User: The target is ribosomal-protein-alanine N-acetyltransferase from Candidatus Thermoplasmatota: MEARIRDMVLEDLPWVVATAHRTLSERYRPSLFTDILARWPRGCLIAEASGRRVGFLMGALYGSEARVLMVAVVEEFRRRGIGTALMEEFERRAKESGAQRITLEVRTSNDGAIRLYRRLGYRVVGTLISYYADGSDAFLMEKVLEH

The starting nanobody is: QVQLQESGGGLVQAGGSLRLSCAASGNISRIYSMGWYRQAPGKERELVASITSYGSTNYADSVKGRFTISRDNAKNTVYLQMNSLKPEDTAVYYCAAFVYQRSGYRSPGIPLEEYWGQGTQVTVSS

The predicted pose of the binder on its target:
């Protein structure tokens, strides 16, 4: 199965908001999504497979540092490399925009995601105490981008 | 919530050195990174150098080898040591801080808050 990664557009946002609500451990206001997309459209991605949207990634750029804010894959399409494809395209977009590194936060208990990010070249650079709403800690992970 | 106080700008001859300082105060425990940006007349603001709370640094290609960013954690101050200055370095230099949002909670997936200093002029004469 092949997934196509494309730019997120404004018309995708109702689907993105609904999908984030179903798949992520945190709740977000819809206006957050319009703000993220407007700030850096190139850093916001949709994954499509089998004629439908199956995943998304939203990022932000702060000078030469890019951040993954949210990434989600629809449950029935997980474990098919879609998350990896989203992350790899984001890295290409971040390099294109002059970023020298990418950072993200992940629950310290999420061993599977941590292993995936390590395979993609991310390393733990810090711990954020009580980062999530339920009081859980996060690792701050970083990948340095080659030029 | 975060206040930035810049100092150290001025007039210097080409080949000279200056050191900029940016002291952060207020709700500083949530700072993710601090850095220096510059804007010459008629040009876009550009990154000069940045440093994260965990010590990673970034530099614009135009300043690598000449400028060094550092941080004094005890004073919550970042420094930009500018050596071998060129007329092309003439600009207003702005300190910036990027901060995790929300007092009392961290909010994953939310963009960082941006705080900017008022700027300090650096003028390099030939």
């Amino acid at each position: 199965m092949e997934a196509r990664i494309r730019d997120m557009v404004l018309e995708d946002l109702p689907w993105v908001v609904a999908t984030a609500h179903r798949t992520l451990s945190e709740r977000y206001r819809p206006s957050l999504f319009t703000d993220i997309l407007a700030r850096w459209p190139r850093g916001c991605l949709i994954a499509e497979a089998s004629g439908r949207r199956v995943g998304f990634l939203m990022g932000a750029l702060y000078g030469s540092e890019a951040r993954v804010l949210m990434v989600a894959v629809v449950e029935e399409f997980r474990r098919r490399g879609i998350g990896t494809a989203l992350m790899e395209e984001f890295e290409r977009r971040a390099k294109e925009s002059g970023a020298q590194r990418i950072t993200l936060e992940v629950r310290t208990s999420n061993d599977g995601a941590i292993r995936l990010y390590r395979r993609l070249g991310y390393r733990v650079v810090g711990t954020l105490i009580s980062y999530y709403a339920d009081g859980s800690d996060a690792f701050l992970m970083e990948k340095v981008l080659e030029h | 919530q975060v206040q930035l106080q810049e100092s150290g700008g001025g007039l210097v001859q080409a080949g000279g050195s200056l050191r900029l300082s940016c002291a952060a105060s207020g709700n500083i425990s949530r700072i993710y990174s601090m850095g220096w940006y510059r804007q010459a007349p008629g040009k876009e603001r550009e990154l000069v150098a940045s440093i994260t709370s965990y010590g990673s640094t970034n530099y614009a290609d135009s300043v690598k080898g000449r400028f060094t960013i550092s941080r004094d954690n005890a004073k919550n101050t970042v420094y930009l040591q500018m050596n071998s200055l060129k007329p092309e370095d003439t600009a207003v230099y702005y300190c910036a801080a990027f901060v995790y949002q929300r007092s009392g909670y961290r909010s994953p997936g939310i963009p960082l808050e941006e705080y900017w200093g008022q700027g300090t002029q650096v003028t390099v004469s030939s």

How does it sit?

Expert: All structures and binding outcomes here are model predictions, not assay measurements. With each chain numbered sequentially, the binder's CDR2 lies against target Ser64, Gln100, Arg101 and Glu142. Its CDR3 stretches from target Tyr62 to Tyr131 and helical Leu32 and Ile36, while CDR1 reaches Glu65.

User: Will the target be bound less tightly after mutating binder Gly109 to Trp?

Expert: Yes, far less tightly, the model predicts. This CDR3 glycine grazes target Leu32, Ile36, Leu69, Met70 and Tyr131. Tryptophan yields no reliable pose, probably for lack of room.

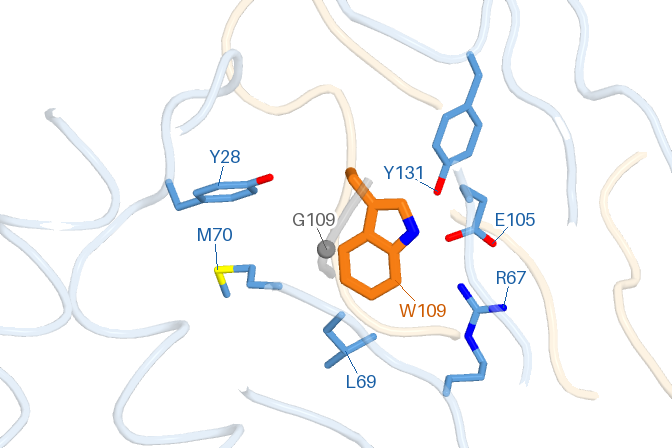
Gly109 to Trp, overlaid on the earlier pose near target Leu69, Met70 and Tyr131, with the old side chain gray, the new orange and target residues blue. In every panel, a dashed line is a polar contact in that particular model; only those that persist from model to model count as bonds in the text.

User: Tell me if Asn58 to Asp with Ser107 to Pro compromises binding.

Expert: It doesn't; predicted binding strengthens, making this the running best. In CDR2, Asp58 trades hydrogen bonds to target Glu65 and Arg101 for a salt bridge with Arg101, still bonding to Ser64. In CDR3, Ser107 only brushes target Tyr131, whereas proline rests against Glu26 and Tyr28. Either mutation could be responsible.

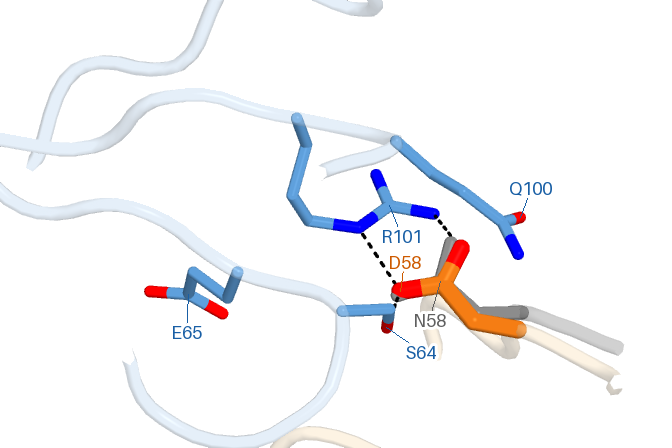
Asn58 to Asp, with target Ser64, Glu65, Gln100 and Arg101.

User: Any binding penalty from Tyr54 to Ala?

Expert: Yes, a large predicted penalty. This CDR2 tyrosine covers target Val125 and Leu140 and hydrogen-bonds to Glu142. Alanine lacks both ring and hydroxyl, and no dependable pose emerges.

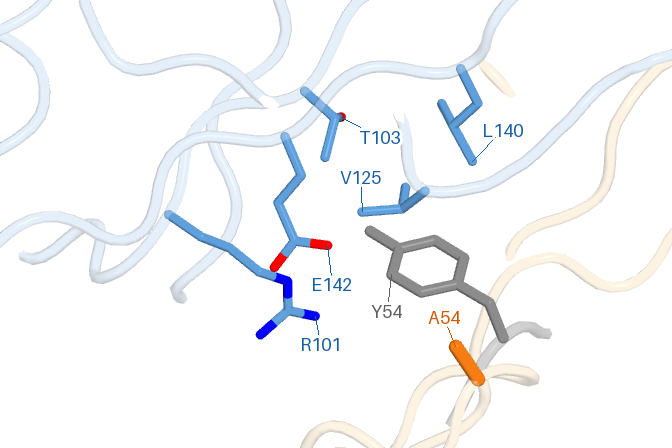
Tyr54 to Ala, with target Val125, Leu140 and Glu142.

User: What would you anticipate from Arg106 to Leu?

Expert: A predicted decline. CDR3's Arg106 lies along target Tyr131, their backbones hydrogen-bonded. Leucine makes no lasting contact, suggesting the longer side chain helps hold the loop there.

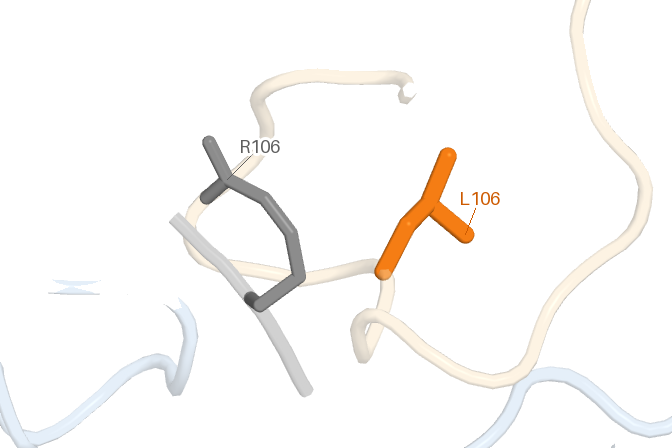
Arg106 to Leu, with the old binder overlaid on the new pose.

User: Will the target be held less tightly after Phe98 to Tyr?

Expert: No, more tightly in the model, and this candidate becomes the running best. Either ring at this CDR3 position leans on target Tyr62, so the contacts don't explain the gain.

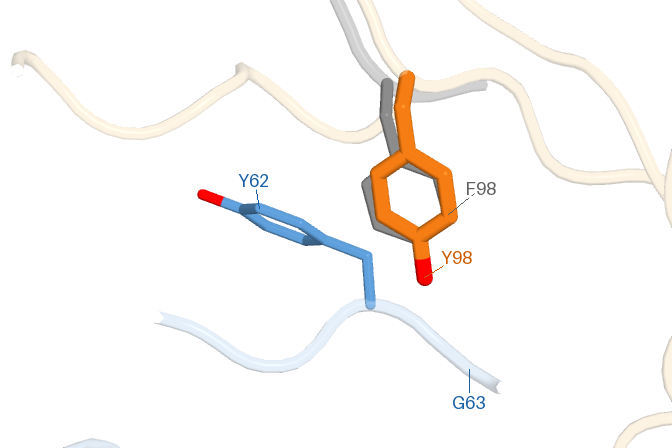
Phe98 to Tyr, with target Tyr62 and Gly63.

User: Tell me if Tyr98 to Arg with Ser103 to Arg compromises binding.

Expert: Yes, predicted binding suffers badly. Arg98 keeps the contact with target Tyr62 and forms a salt bridge with Glu65, but sits near the likewise positive Arg67. CDR3 position 103 has no consistent contact before or after. Repulsion is plausible, though neither mutation is isolated.

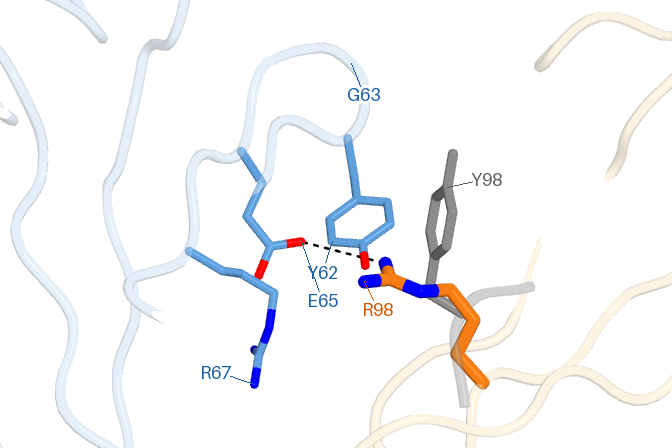
Tyr98 to Arg, with target Tyr62, Glu65 and Arg67.

User: Any penalty from Leu112 to Ile?

Expert: Yes, a heavy one is predicted. CDR3's Leu112 nestles against target Tyr62 and Arg67, its backbone hydrogen-bonded to Tyr62. Isoleucine gives no trustworthy pose; branching nearer the backbone may spoil that fit.

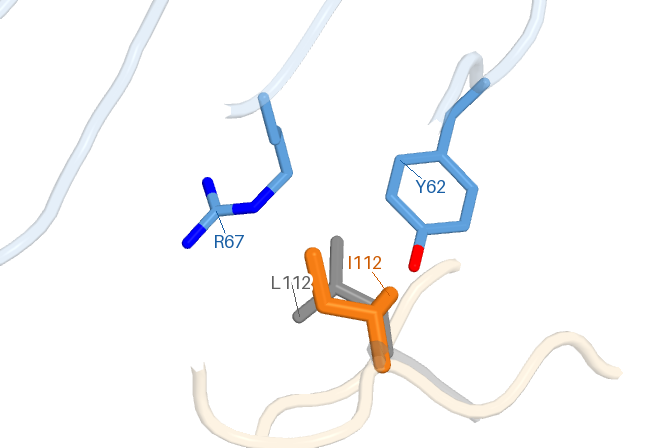
Leu112 to Ile, overlaid on the earlier pose beside target Tyr62 and Arg67.

User: What would you expect from Ser50 to Gln?

Expert: A predicted improvement, and a new running best. The CDR2 serine hardly reaches target Ser64, while the longer glutamine hydrogen-bonds to it and to Tyr62's backbone. That apparently outweighs binder Tyr32 and Tyr100 losing some packing.

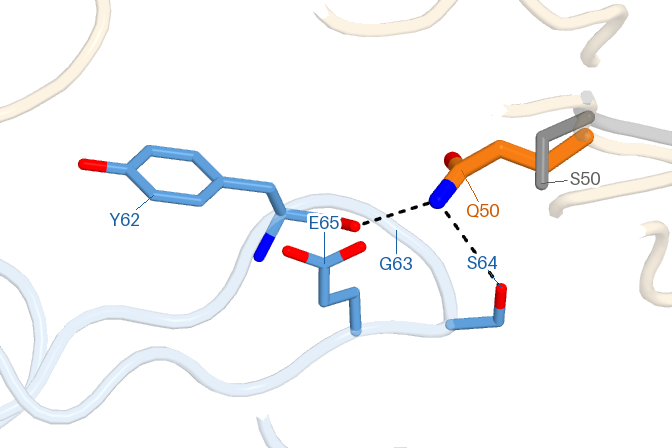
Ser50 to Gln, with target Tyr62 and Ser64.

User: Is the target bound less tightly after Pro111 to Val?

Expert: No, about equally tightly by prediction, so the running best stands. The CDR3 proline touches target Leu32 and Ile36; valine keeps only Ile36. Binder Pro108 loses contacts while Gly109 and Ile110 gain others, perhaps balancing out.

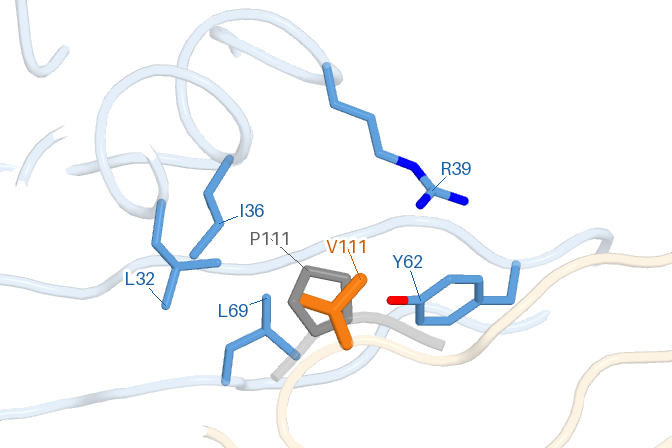
Pro111 to Val, with target Leu32 and Ile36.

User: Tell me whether Asp58 to Gln compromises binding.

Expert: Yes, severely, in the prediction. Glutamine still bonds to target Ser64 and touches Arg101, but the salt bridge goes, as do binder Gln50's hydrogen bonds. Since neutral asparagine fits here in the starting design, extra length may matter alongside lost charge.

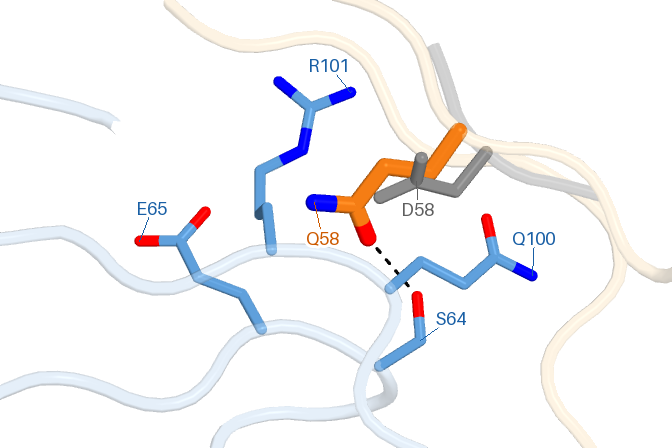
Asp58 to Gln, with target Ser64, Gln100 and Arg101.

User: Any binding cost from Thr52 to Asn?

Expert: None; it's a predicted bonus, carried into the running best. The CDR2 threonine skims target Glu65, whereas asparagine's amide hydrogen-bonds to it. That seems to outweigh binder Thr57's lost backbone bond to target Arg101.

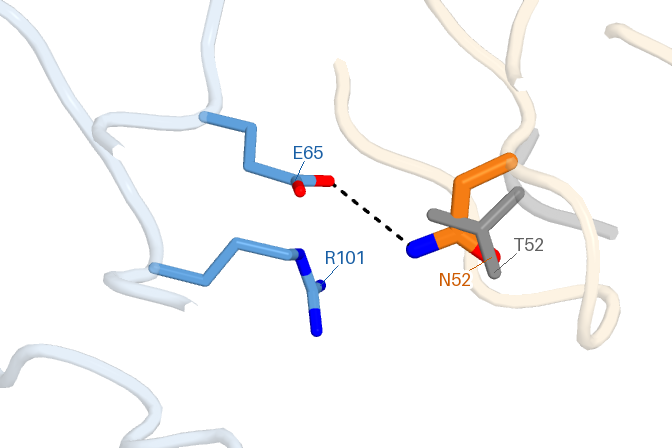
Thr52 to Asn, with target Glu65 and Arg101.

User: What outcome would you anticipate for Tyr105 to Leu?

Expert: Essentially no predicted change, so tyrosine stays. It meets target Tyr132 and Ala133 from CDR3, while leucine retains only Ala133. A new hydrogen bond from binder Arg106 to target Tyr131 may compensate.

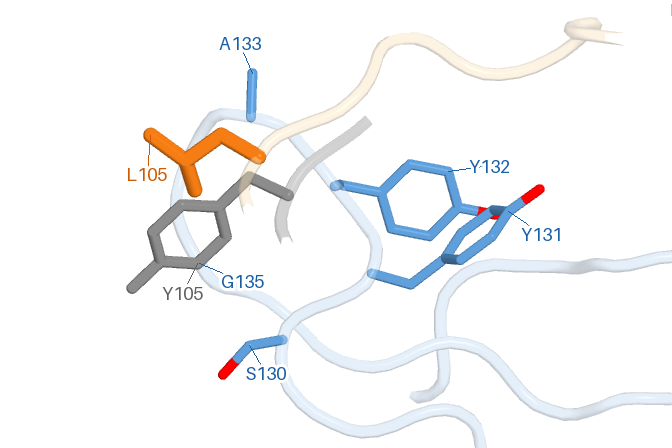
Tyr105 to Leu, with target Tyr131, Tyr132 and Ala133.

User: Will binding be looser after Asp58 to Arg with Tyr105 to Phe?

Expert: Yes, much looser in the model, and the pose changes. Arg58 abandons target Ser64 and Arg101 to pair with Asp137; Phe105 leaves Tyr132 and Ala133 for Arg39 and Tyr62. Repulsion from Arg101 could drive this, but the mutations' effects can't be separated.

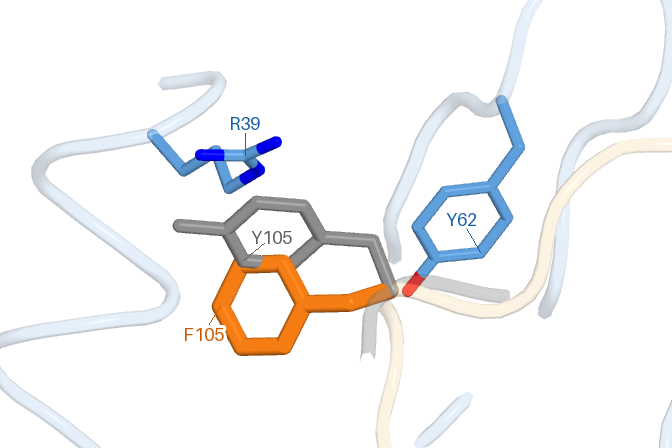
Tyr105 to Phe, with the old binder overlaid on the new pose near target Arg39 and Tyr62.

User: Tell me if Tyr100 to Asp compromises binding.

Expert: No, predicted binding is about the same, and the running best holds. By now this CDR3 tyrosine only grazes target Arg67, Glu105, Leu128 and Tyr131. Aspartate makes no stable contact, but there is apparently little to lose.

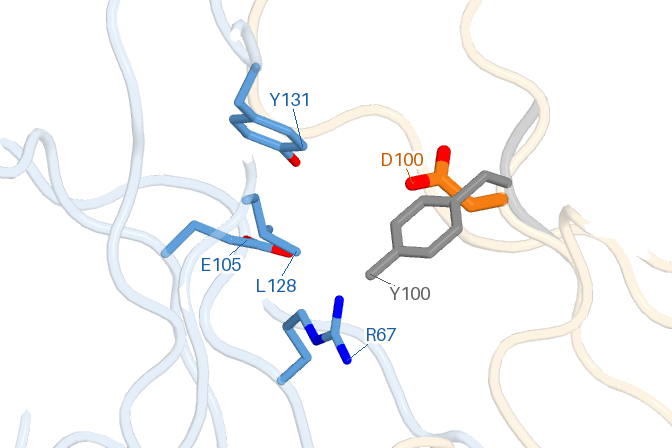
Tyr100 to Asp, with target Arg67, Glu105, Leu128 and Tyr131.

User: Any penalty from Ile110 to Thr?

Expert: None predicted, and no bonus either, so isoleucine remains. It touches target Leu32 from CDR3, whereas the smaller, polar threonine just brushes Leu69. The Leu32 contact looks dispensable, or is offset by binder Pro107 meeting target Tyr28.

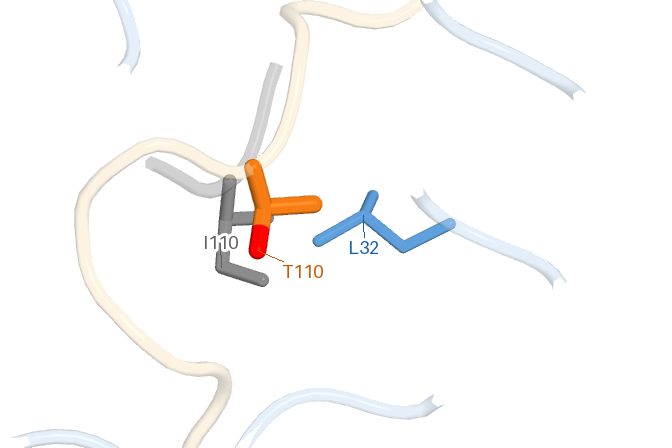
Ile110 to Thr, with target Leu32.

User: What would you anticipate from Tyr54 to Trp?

Expert: A decline in predicted binding. Tryptophan keeps the contacts with target Val125, Leu140 and Glu142 and adds Thr103, yet binder Asn52 loses its bond to target Glu65. The bigger ring may displace its neighbor.

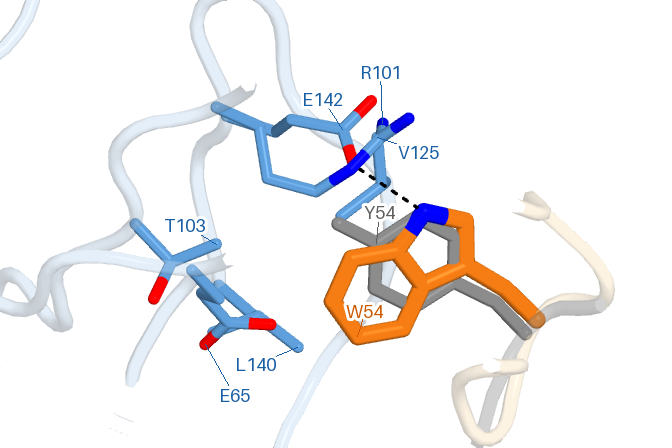
Tyr54 to Trp, with target Glu65, Thr103, Val125, Leu140 and Glu142.

User: Which design comes out best overall?

Expert: The one combining Gln50, Asn52, Asp58, Tyr98 and Pro107, predicted to bind far better than the start, with a confidently modelled interface: QVQLQESGGGLVQAGGSLRLSCAASGNISRIYSMGWYRQAPGKERELVAQINSYGSTDYADSVKGRFTISRDNAKNTVYLQMNSLKPEDTAVYYCAAYVYQRSGYRPPGIPLEEYWGQGTQVTVSS

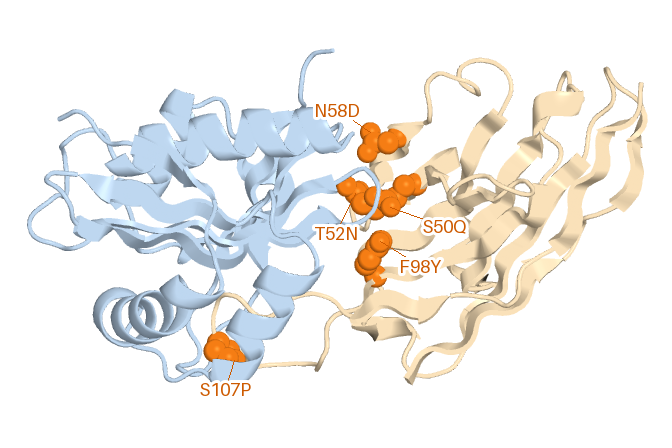
The final complex, with the target pale blue, the binder pale orange and the side chains that differ from the start as orange spheres.

User: So what does this target want from a binder?

Expert: The predictions favor polar side chains of suitable length around target Tyr62 to Glu65: Gln50 for Tyr62's backbone and Ser64, Asn52 for Glu65, and a short, negative Asp58 beside Arg101. They favor tyrosine at binder position 54, over target Val125 and Leu140, and at 98, where the final model adds a hydrogen bond to target Gly63's backbone. CDR3 does best keeping Arg106 along target Tyr131, Leu112 against Tyr62, and tiny Gly109. Binder positions 100, 105, 110 and 111 each tolerate the single substitution tried.

The predictions disfavor bulk at 109, isoleucine at 112, leucine at 106, alanine or tryptophan at 54, and glutamine at 58. Positive charge facing target Arg67 or Arg101 also looks risky, though that evidence comes only from paired mutations.